Client: The target is a HEAT repeat domain-containing protein from Bacteroidota, possibly just one domain of it, and the binder is a nanobody.

Target sequence: MIHEIRKQLIDLARSKTTWSYSQLNNQLQLNLNFDDPSHRKLIGEWLGDISLHEYEKERPLLSALIIHKGKDKEQGDGFYKLCQDIYNKNWEDLKANKKFEIEKITECFAFWKDNDNYKKFKEDF

Starting nanobody: QLQLVESGGGLVQAGGSMRLSCAASRNTERYVVGWHRQAPGKQRELVAKIVRTFPYYADSVKGRFTISRDNTKNTVYLQMNSLKVEDTAVYYCAAYKIMEEDFYWGQGTQVTVSS

The two are predicted to dock like this:
């Protein structure tokens, strides 16, 4: 499951696309119910584990490409909490900073659009 | 549930070195583990933390302190070199699960740096 999610995030990066959590859930048939707190935690942990793997390899945080849309205002907070762990910045400040969000998304686009990076790292998980 | 026990504190002369240990009651690979310190009359401050293999250091200790993790012993270390009088504080081990905010704290170990 997590390998399939990583593959999809790389494809999003190469096409300069972001998805919502609902789009990820539906397109990959994850069968998550986001009214269930345990399912929200599960998707957050999958995305966080992917980004931590990339960070340890000096690659961009791929989970930046899954953005919150809709009514569940707590969904997506895991990305900023991961950034708090990594960069030691207050996660609420990071969430409020639109420049930070754009920067992290743009880093993914730039890294994975490079065909040499894609060939070299697409299976490095 | 997670219990943290610090050791290794004591008295050291300025310019000296000391290693602190934080023994955890279980594996900490899914935790951010770090060291905080509190000098008399001051607020507790982060000194260093480690996420998986990646350390972070406060500016005041960069280049002098090294945090490391030994997963086979469930232990995190803080190697403190070139100690200064202003490093004098109670040092606390702290941990929380990655992407969470509930801290587990040790009871602390005193580090005293004499001139």
């Amino acid at each position: 499951m997590i390998h399939e999610i990583r593959k999809q995030l790389i494809d999003l990066a190469r096409s300069k696309t972001t998805w919502s959590y609902s789009q990820l859930n539906n397109q990959l048939q994850l069968n998550l119910n986001f009214d269930d707190p345990s399912h929200r935690k599960l998707i957050g942990e999958w995305l966080g584990d992917i980004s931590l793997h990339e960070y340890e390899k000096e690659r961009p945080l791929l989970s930046a490409l899954i953005i919150h849309k809709g009514k569940d205002k707590e969904q997506g907070d895991g990305f900023y909490k991961l950034c708090q762990d990594i960069y030691n910045k207050n996660w609420e400040d990071l969430k409020a900073n639109k420049k930070f969000e754009i920067e992290k998304i743009t880093e993914c686009f730039a890294f994975w659009k490079d065909n040499d990076n894609y060939k070299k790292f697409k299976e490095d998980f | 549930q997670l219990q943290l026990v610090e050791s290794g504190g004591g008295l050291v002369q300025a310019g000296g070195s000391m290693r602190l240990s934080c023994a955890a009651s279980r594996n900490t690979e899914r935790y951010v583990v770090g060291w905080h310190r509190q000098a008399p009359g001051k607020q507790r401050e982060l000194v260093a933390k480690i996420v998986r293999t990646f350390p972070y250091y406060a500016d005041s200790v960069k280049g002098r302190f090294t945090i490391s993790r030994d997963n086979t012993k469930n232990t995190v270390y803080l190697q403190m070199n070139s100690l200064k009088v202003e490093d004098t504080a109670v040092y606390y081990c702290a941990a929380y699960k990655i992407m969470e905010e509930d801290f587990y704290w040790g009871q602390g170990t005193q580090v005293t740096v004499s001139s």

Where is the site?

Consultant: It is a mostly helical surface. One stretch of the target carries K41, L52 and the acidic E45, D49 and E56, and another carries K81, D85, W91 and the loop residue N88. Numbering is sequential along each chain and follows no antibody scheme. The structures and binding effects are all computed, so treat them as plausible estimates that nobody has measured.

Client: What does the mutation E101L in CDR3 do?

Consultant: It is predicted to improve binding and becomes the baseline, the design that the next mutation is made on and compared with. The glutamate hydrogen-bonds to target W91, whereas the leucine rests against target K81. Lysine has a long hydrocarbon stem beneath its charge, which may make it a good neighbour for a nonpolar side chain.

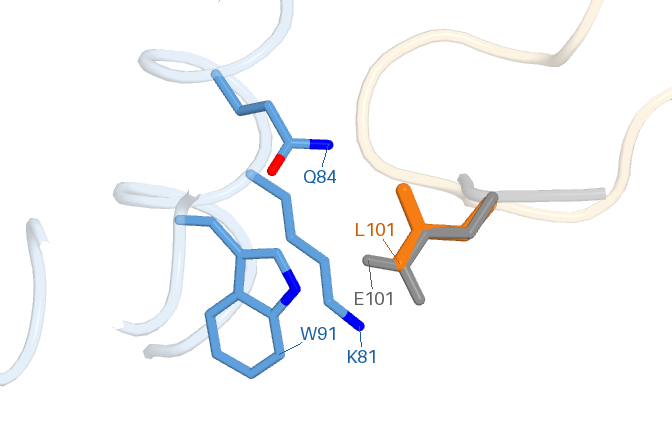
E101L with target K81, Q84 and W91, showing the old side chain in gray, the new one in orange and target residues in blue. In every panel, a dashed line is a polar contact in that particular model; a bond that most other predictions lack is treated as absent in the text.

Client: And E100Y, next door?

Consultant: That ranks worse, so E100 stays. The glutamate forms a salt bridge with target K41, though it lies near the like-charged target E45. Tyrosine leans on K41 and hydrogen-bonds to E45. Elsewhere, binder M99 gains contact with E45, while binder K49 loses its hydrogen bond to the target's Q84 backbone. The new contacts apparently fail to repay the losses.

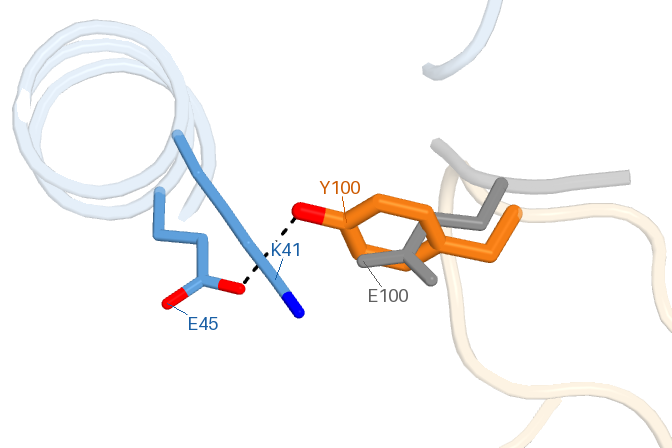
E100Y beside target K41 and E45.

Client: How does Y56K in CDR2 fare?

Consultant: It is predicted to impair binding. The tyrosine both lies against target N88 and hydrogen-bonds to it. Lysine bonds to the backbone of target I86 instead, and binder K49 again loses its link to target Q84. A flexible chain seems a poor substitute for the ring.

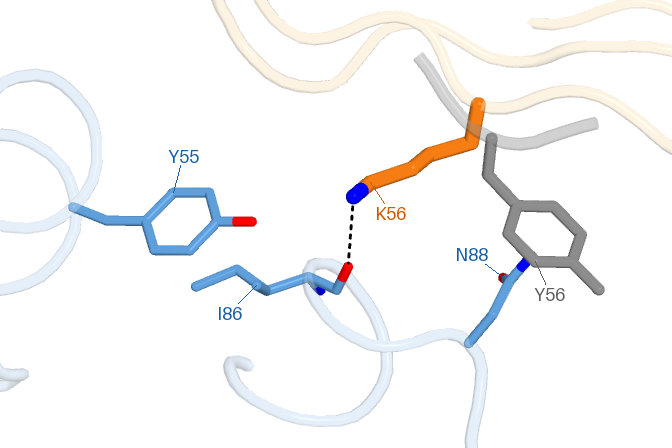
Y56K with target Y55, I86 and N88.

Client: What about Y56Q?

Consultant: It also ranks worse, and the baseline keeps Y56. Glutamine hydrogen-bonds to the target backbone at D85 and I86, but the N88 contacts go, as does the bond from binder K49 to target Q84. Both replacements suggest that new backbone bonds are worth less here than the arrangement the tyrosine supports.

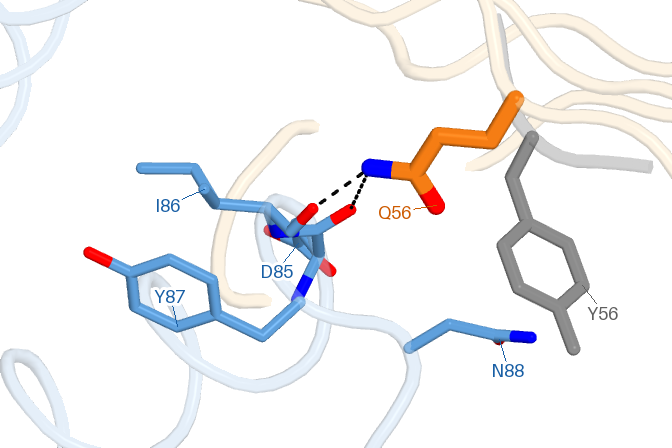
Y56Q with target D85, I86, Y87 and N88.

Client: What happens with M99G in CDR3?

Consultant: Predicted binding is severely impaired. The methionine nestles among target G48, G78, K81 and L82, and its backbone hydrogen-bonds to target D85. The glycine variant cannot be placed reliably on the target. Glycines in a helix leave room on its surface, which methionine probably fills. Removing the side chain would empty that space and could also loosen the loop.

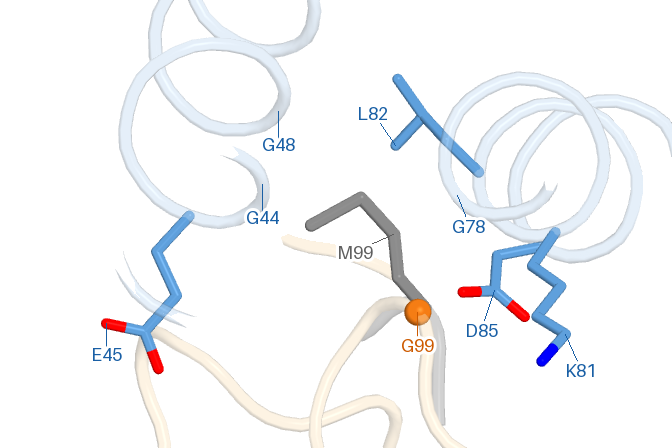
M99G amid target residues including G48, G78, K81, L82 and D85.

Client: And K97E, in the same loop?

Consultant: This ranks better and joins E101L in the baseline. The lysine sits near target K41, positive against positive. Glutamate only grazes K41 in this trial, so the gain plausibly comes from replacing repulsion with attraction. Binder E100 also no longer sits close to the like-charged target E45, which may help.

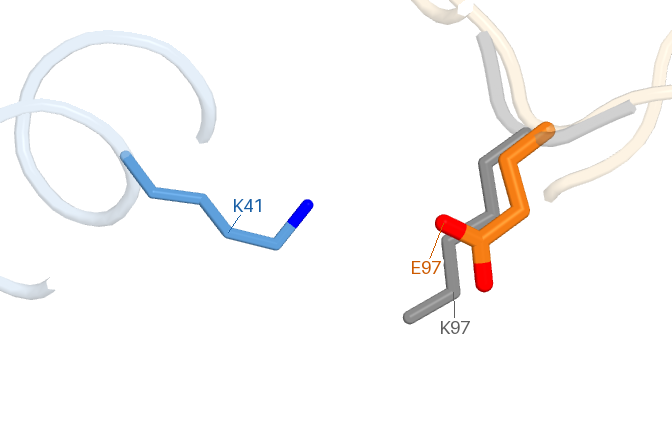
K97E near target K41.

Client: What does V32Y in CDR1 do?

Consultant: It ranks far worse. The valine sits against target D85, and with tyrosine there is no dependable model of the complex. The likely explanation is that a large ring cannot fit where a compact side chain meets the helix.

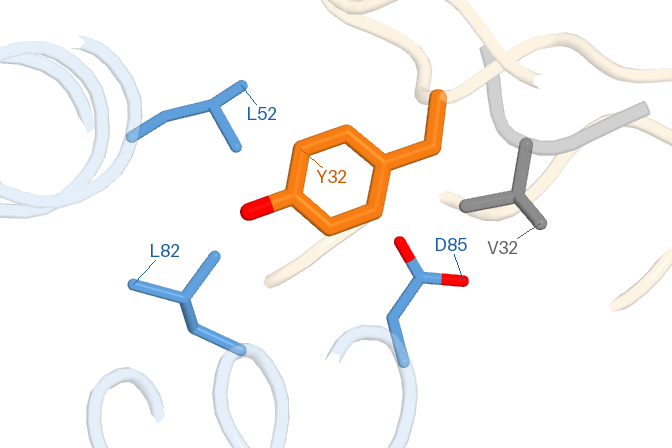
V32Y with target L52, L82 and D85.

Client: How about F103A in CDR3?

Consultant: The ranking is essentially unchanged, and F103 stays. Neither phenylalanine nor alanine keeps a consistent contact with the target, so the ring appears to contribute little to this interface.

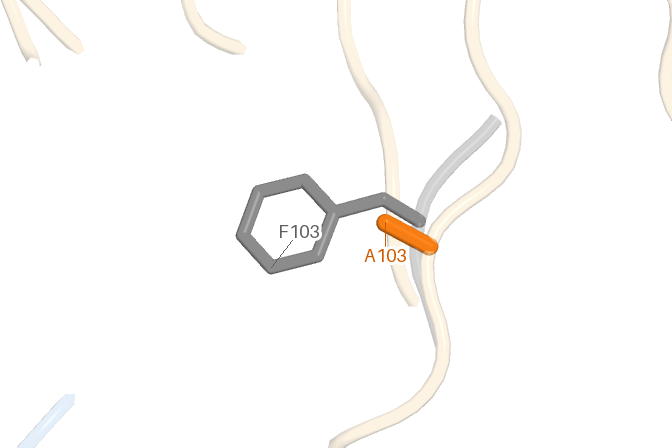
F103A, with no target residue near enough to be drawn.

Client: And R30K in CDR1?

Consultant: It ranks about level with the baseline, which retains R30. The arginine makes a salt bridge with target D49, while lysine settles on no particular partner. That specific bridge seems dispensable, perhaps because lysine still offers a positive charge near an acidic patch.

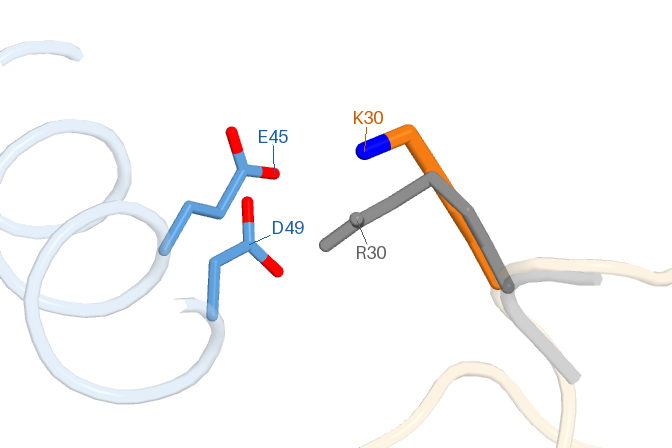
R30K with target E45 and D49.

Client: What comes of K49T in CDR2?

Consultant: It is predicted to impair binding greatly. The binder's lysine hydrogen-bonds to the target backbone at Q84 and D85, and both bonds to and lies along target N88. The threonine variant has no trustworthy placement. Threonine is probably too short to reach those partners, and it lacks the charge that suits backbone carbonyl oxygens.

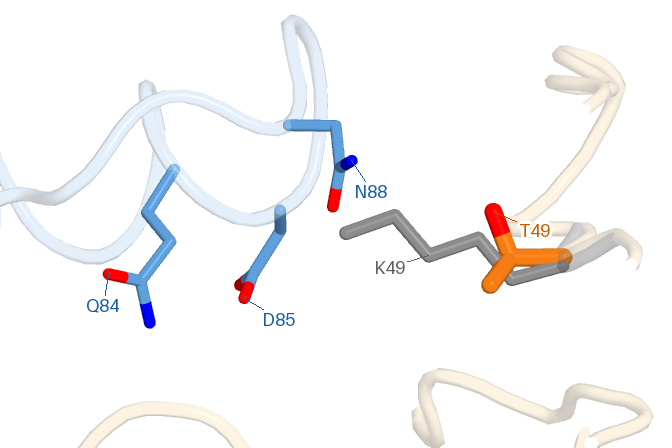
K49T laid onto the baseline's pose, with target Q84, D85 and N88.

Client: What about R52Y, also in CDR2?

Consultant: That ranks worse. The arginine, which pairs with target D49 in the starting design, now forms a salt bridge with target E56 and presses against both E56 and L52. Tyrosine keeps the L52 contact and hydrogen-bonds to D49, but gives up E56. A neutral hydrogen bond seems too little compensation.

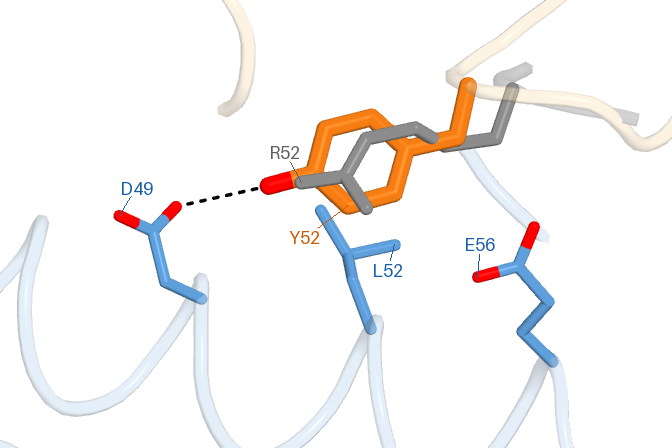
R52Y with target D49, L52 and E56.

Client: And R52W?

Consultant: Predicted binding is about the same, so R52 stays. Tryptophan also gives up target E56, but spreads across target D49, L52 and H53. Binder F54 gains contact with L52, while binder Y56 loses its hydrogen bond to target N88. Broader packing may offset the missing salt bridge.

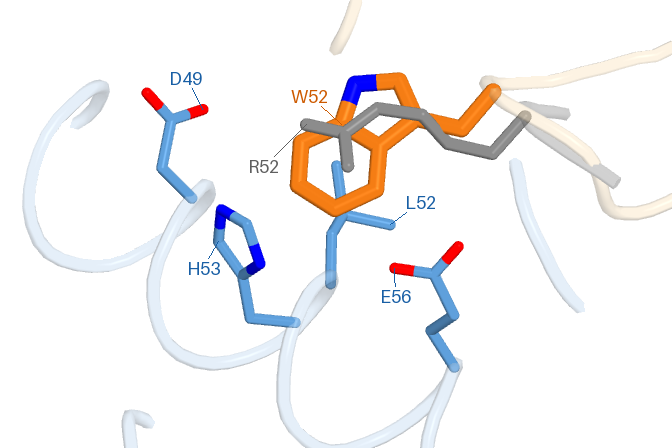
R52W with target D49, L52, H53 and E56.

Client: How does the neighbouring T53N compare?

Consultant: It makes no appreciable difference to the ranking and is not kept. Threonine only brushes target E56, and asparagine has no lasting contact. Binder R52 stops packing against E56, and binder Y56 loses its hydrogen bond to target N88. That bond goes without evident cost, hinting that the packing of Y56 matters more.

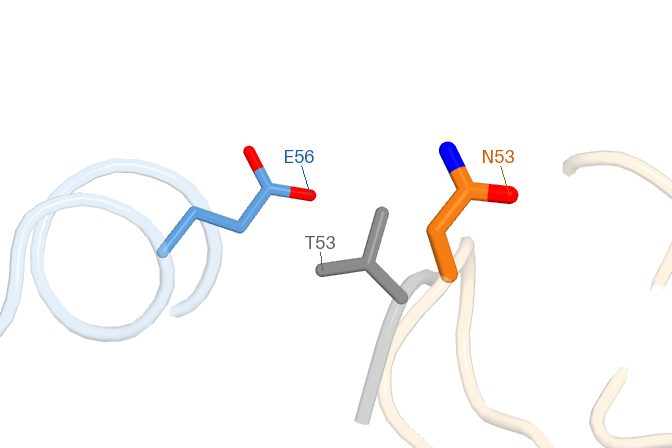
T53N near target E56.

Client: What does K49S do?

Consultant: It ranks far below the baseline. Where lysine ties together target Q84, D85 and N88, serine yields no reliable binding arrangement. Its hydroxyl can donate a hydrogen bond, but presumably cannot span the distance.

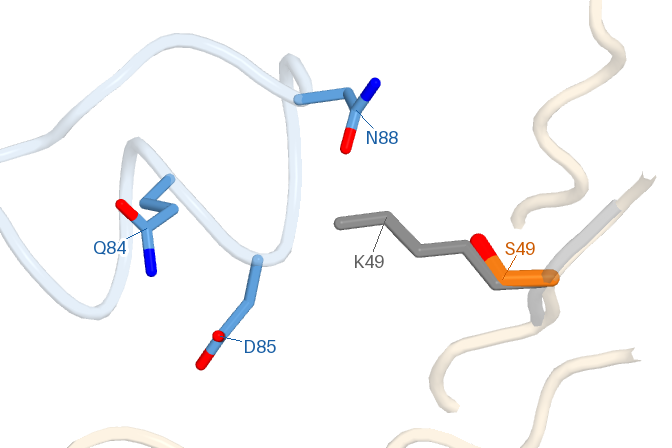
K49S superimposed on the baseline's pose, with target Q84, D85 and N88.

Client: And R52I?

Consultant: This is predicted to impair binding. Isoleucine still touches target L52, but loses target E56 and adds nothing. Taken with the aromatic variants, this suggests that the position needs either the salt bridge or a surface as broad as tryptophan's.

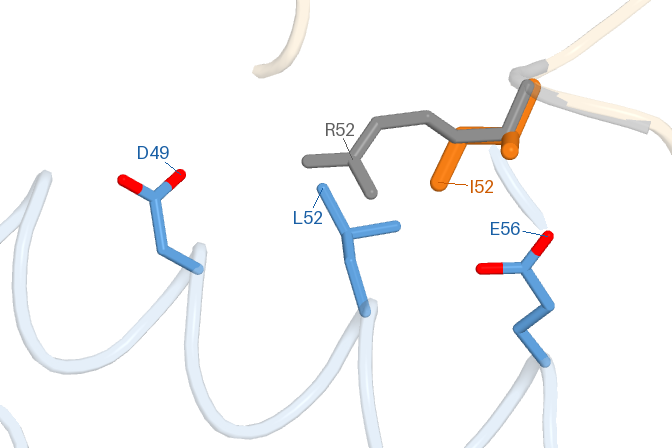
R52I with target D49, L52 and E56.

Client: What happens with R30M?

Consultant: It ranks worse, so arginine remains. The salt bridge with target D49 gives way to a glancing touch. Methionine and lysine are both long and both lose the bridge, yet only lysine holds the ranking, which points to positive charge as the useful feature.

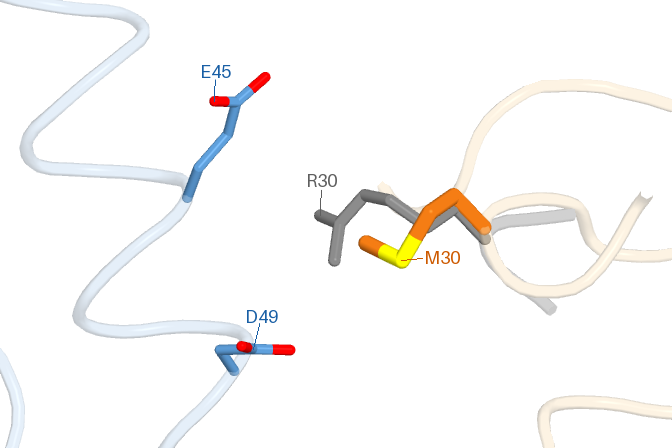
R30M with target E45 and D49.

Client: How does K49N fare?

Consultant: Binding is predicted to be sharply impaired. No convincing complex emerges to replace the lysine's bonds with target Q84, D85 and N88. Asparagine's amide is a good hydrogen-bond donor, but being short and neutral, it appears unable to do the same job.

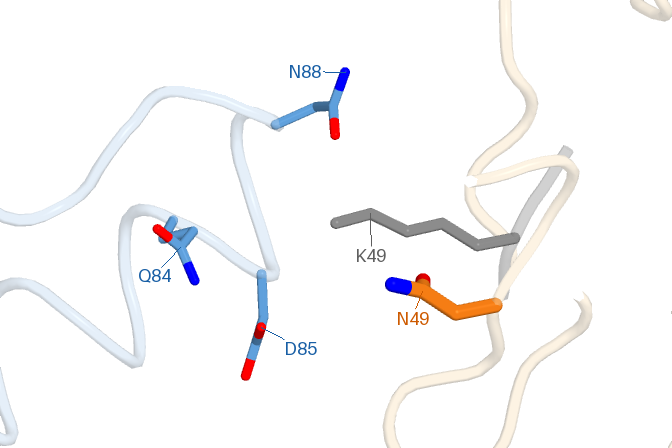
K49N with target Q84, D85 and N88.

Client: And K49M?

Consultant: It ranks far worse too, and K49 stays. Methionine has nearly lysine's length but cannot donate its hydrogen bonds, and the binder's placement is again uncertain. Since neither length alone nor a short polar group suffices, the site probably needs a charged donor on a long side chain.

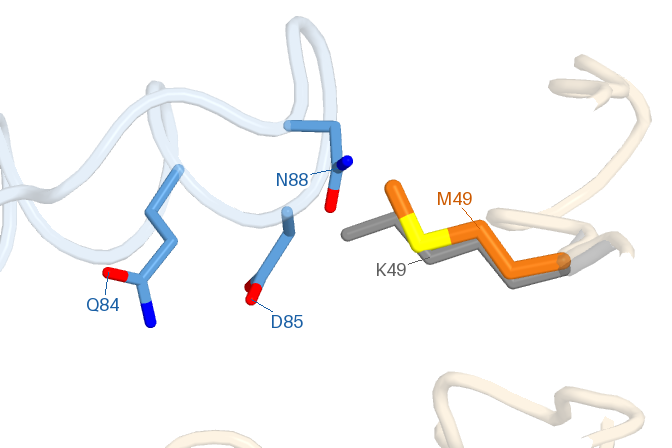
K49M laid onto the baseline's pose, with target Q84, D85 and N88.

Client: What about Y96H in CDR3?

Consultant: It is predicted to improve binding and enters the baseline. The tyrosine lies against target D85 and hydrogen-bonds to it, while histidine hardly reaches it. These contacts do not explain the gain.

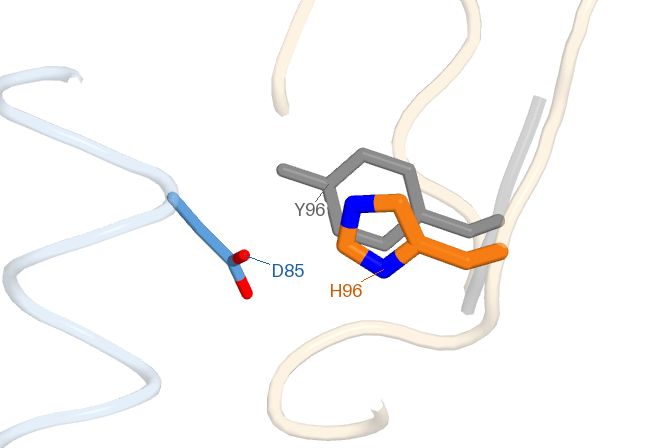
Y96H near target D85.

Client: Which design comes out best overall?

Consultant: Y96H/K97E/E101L, which ranks far better than the start and has a confidently predicted interface. In its model, binder E97 joins E100 in forming a salt bridge with target K41, and binder L101 rests against target W91 as well as K81.

Final nanobody: QLQLVESGGGLVQAGGSMRLSCAASRNTERYVVGWHRQAPGKQRELVAKIVRTFPYYADSVKGRFTISRDNTKNTVYLQMNSLKVEDTAVYYCAAHEIMELDFYWGQGTQVTVSS

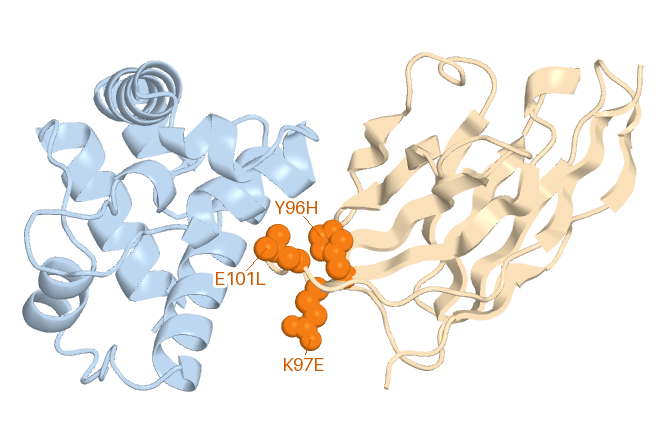
The whole final complex, with the target in pale blue, the binder in pale orange and the side chains of Y96H/K97E/E101L as orange spheres.

Client: So what does this target want from a binder?

Consultant: The predictions most strongly favor keeping binder K49, a long, charged donor for target Q84, D85 and N88; binder M99, a nonpolar side chain reaching target G48, G78, K81 and L82; and a compact binder V32 against target D85. They also favor the ring of binder Y56 beside target N88.

Around that core, they favor matched charges: glutamates at binder 97 and 100 facing target K41, and a positive residue at binder 30 near target D49. Arginine suits binder 52 opposite target E56, though tryptophan does about as well. Leucine is preferred to glutamate at binder 101, and histidine to tyrosine at 96, while 53 and 103 tolerate the mutations tried.

The predictions argue most against replacing binder K49, stripping the side chain from 99 or putting a bulky ring at 32. They also discourage trading the ring at 56 for a flexible polar chain, or giving up the charge at 30 or 100.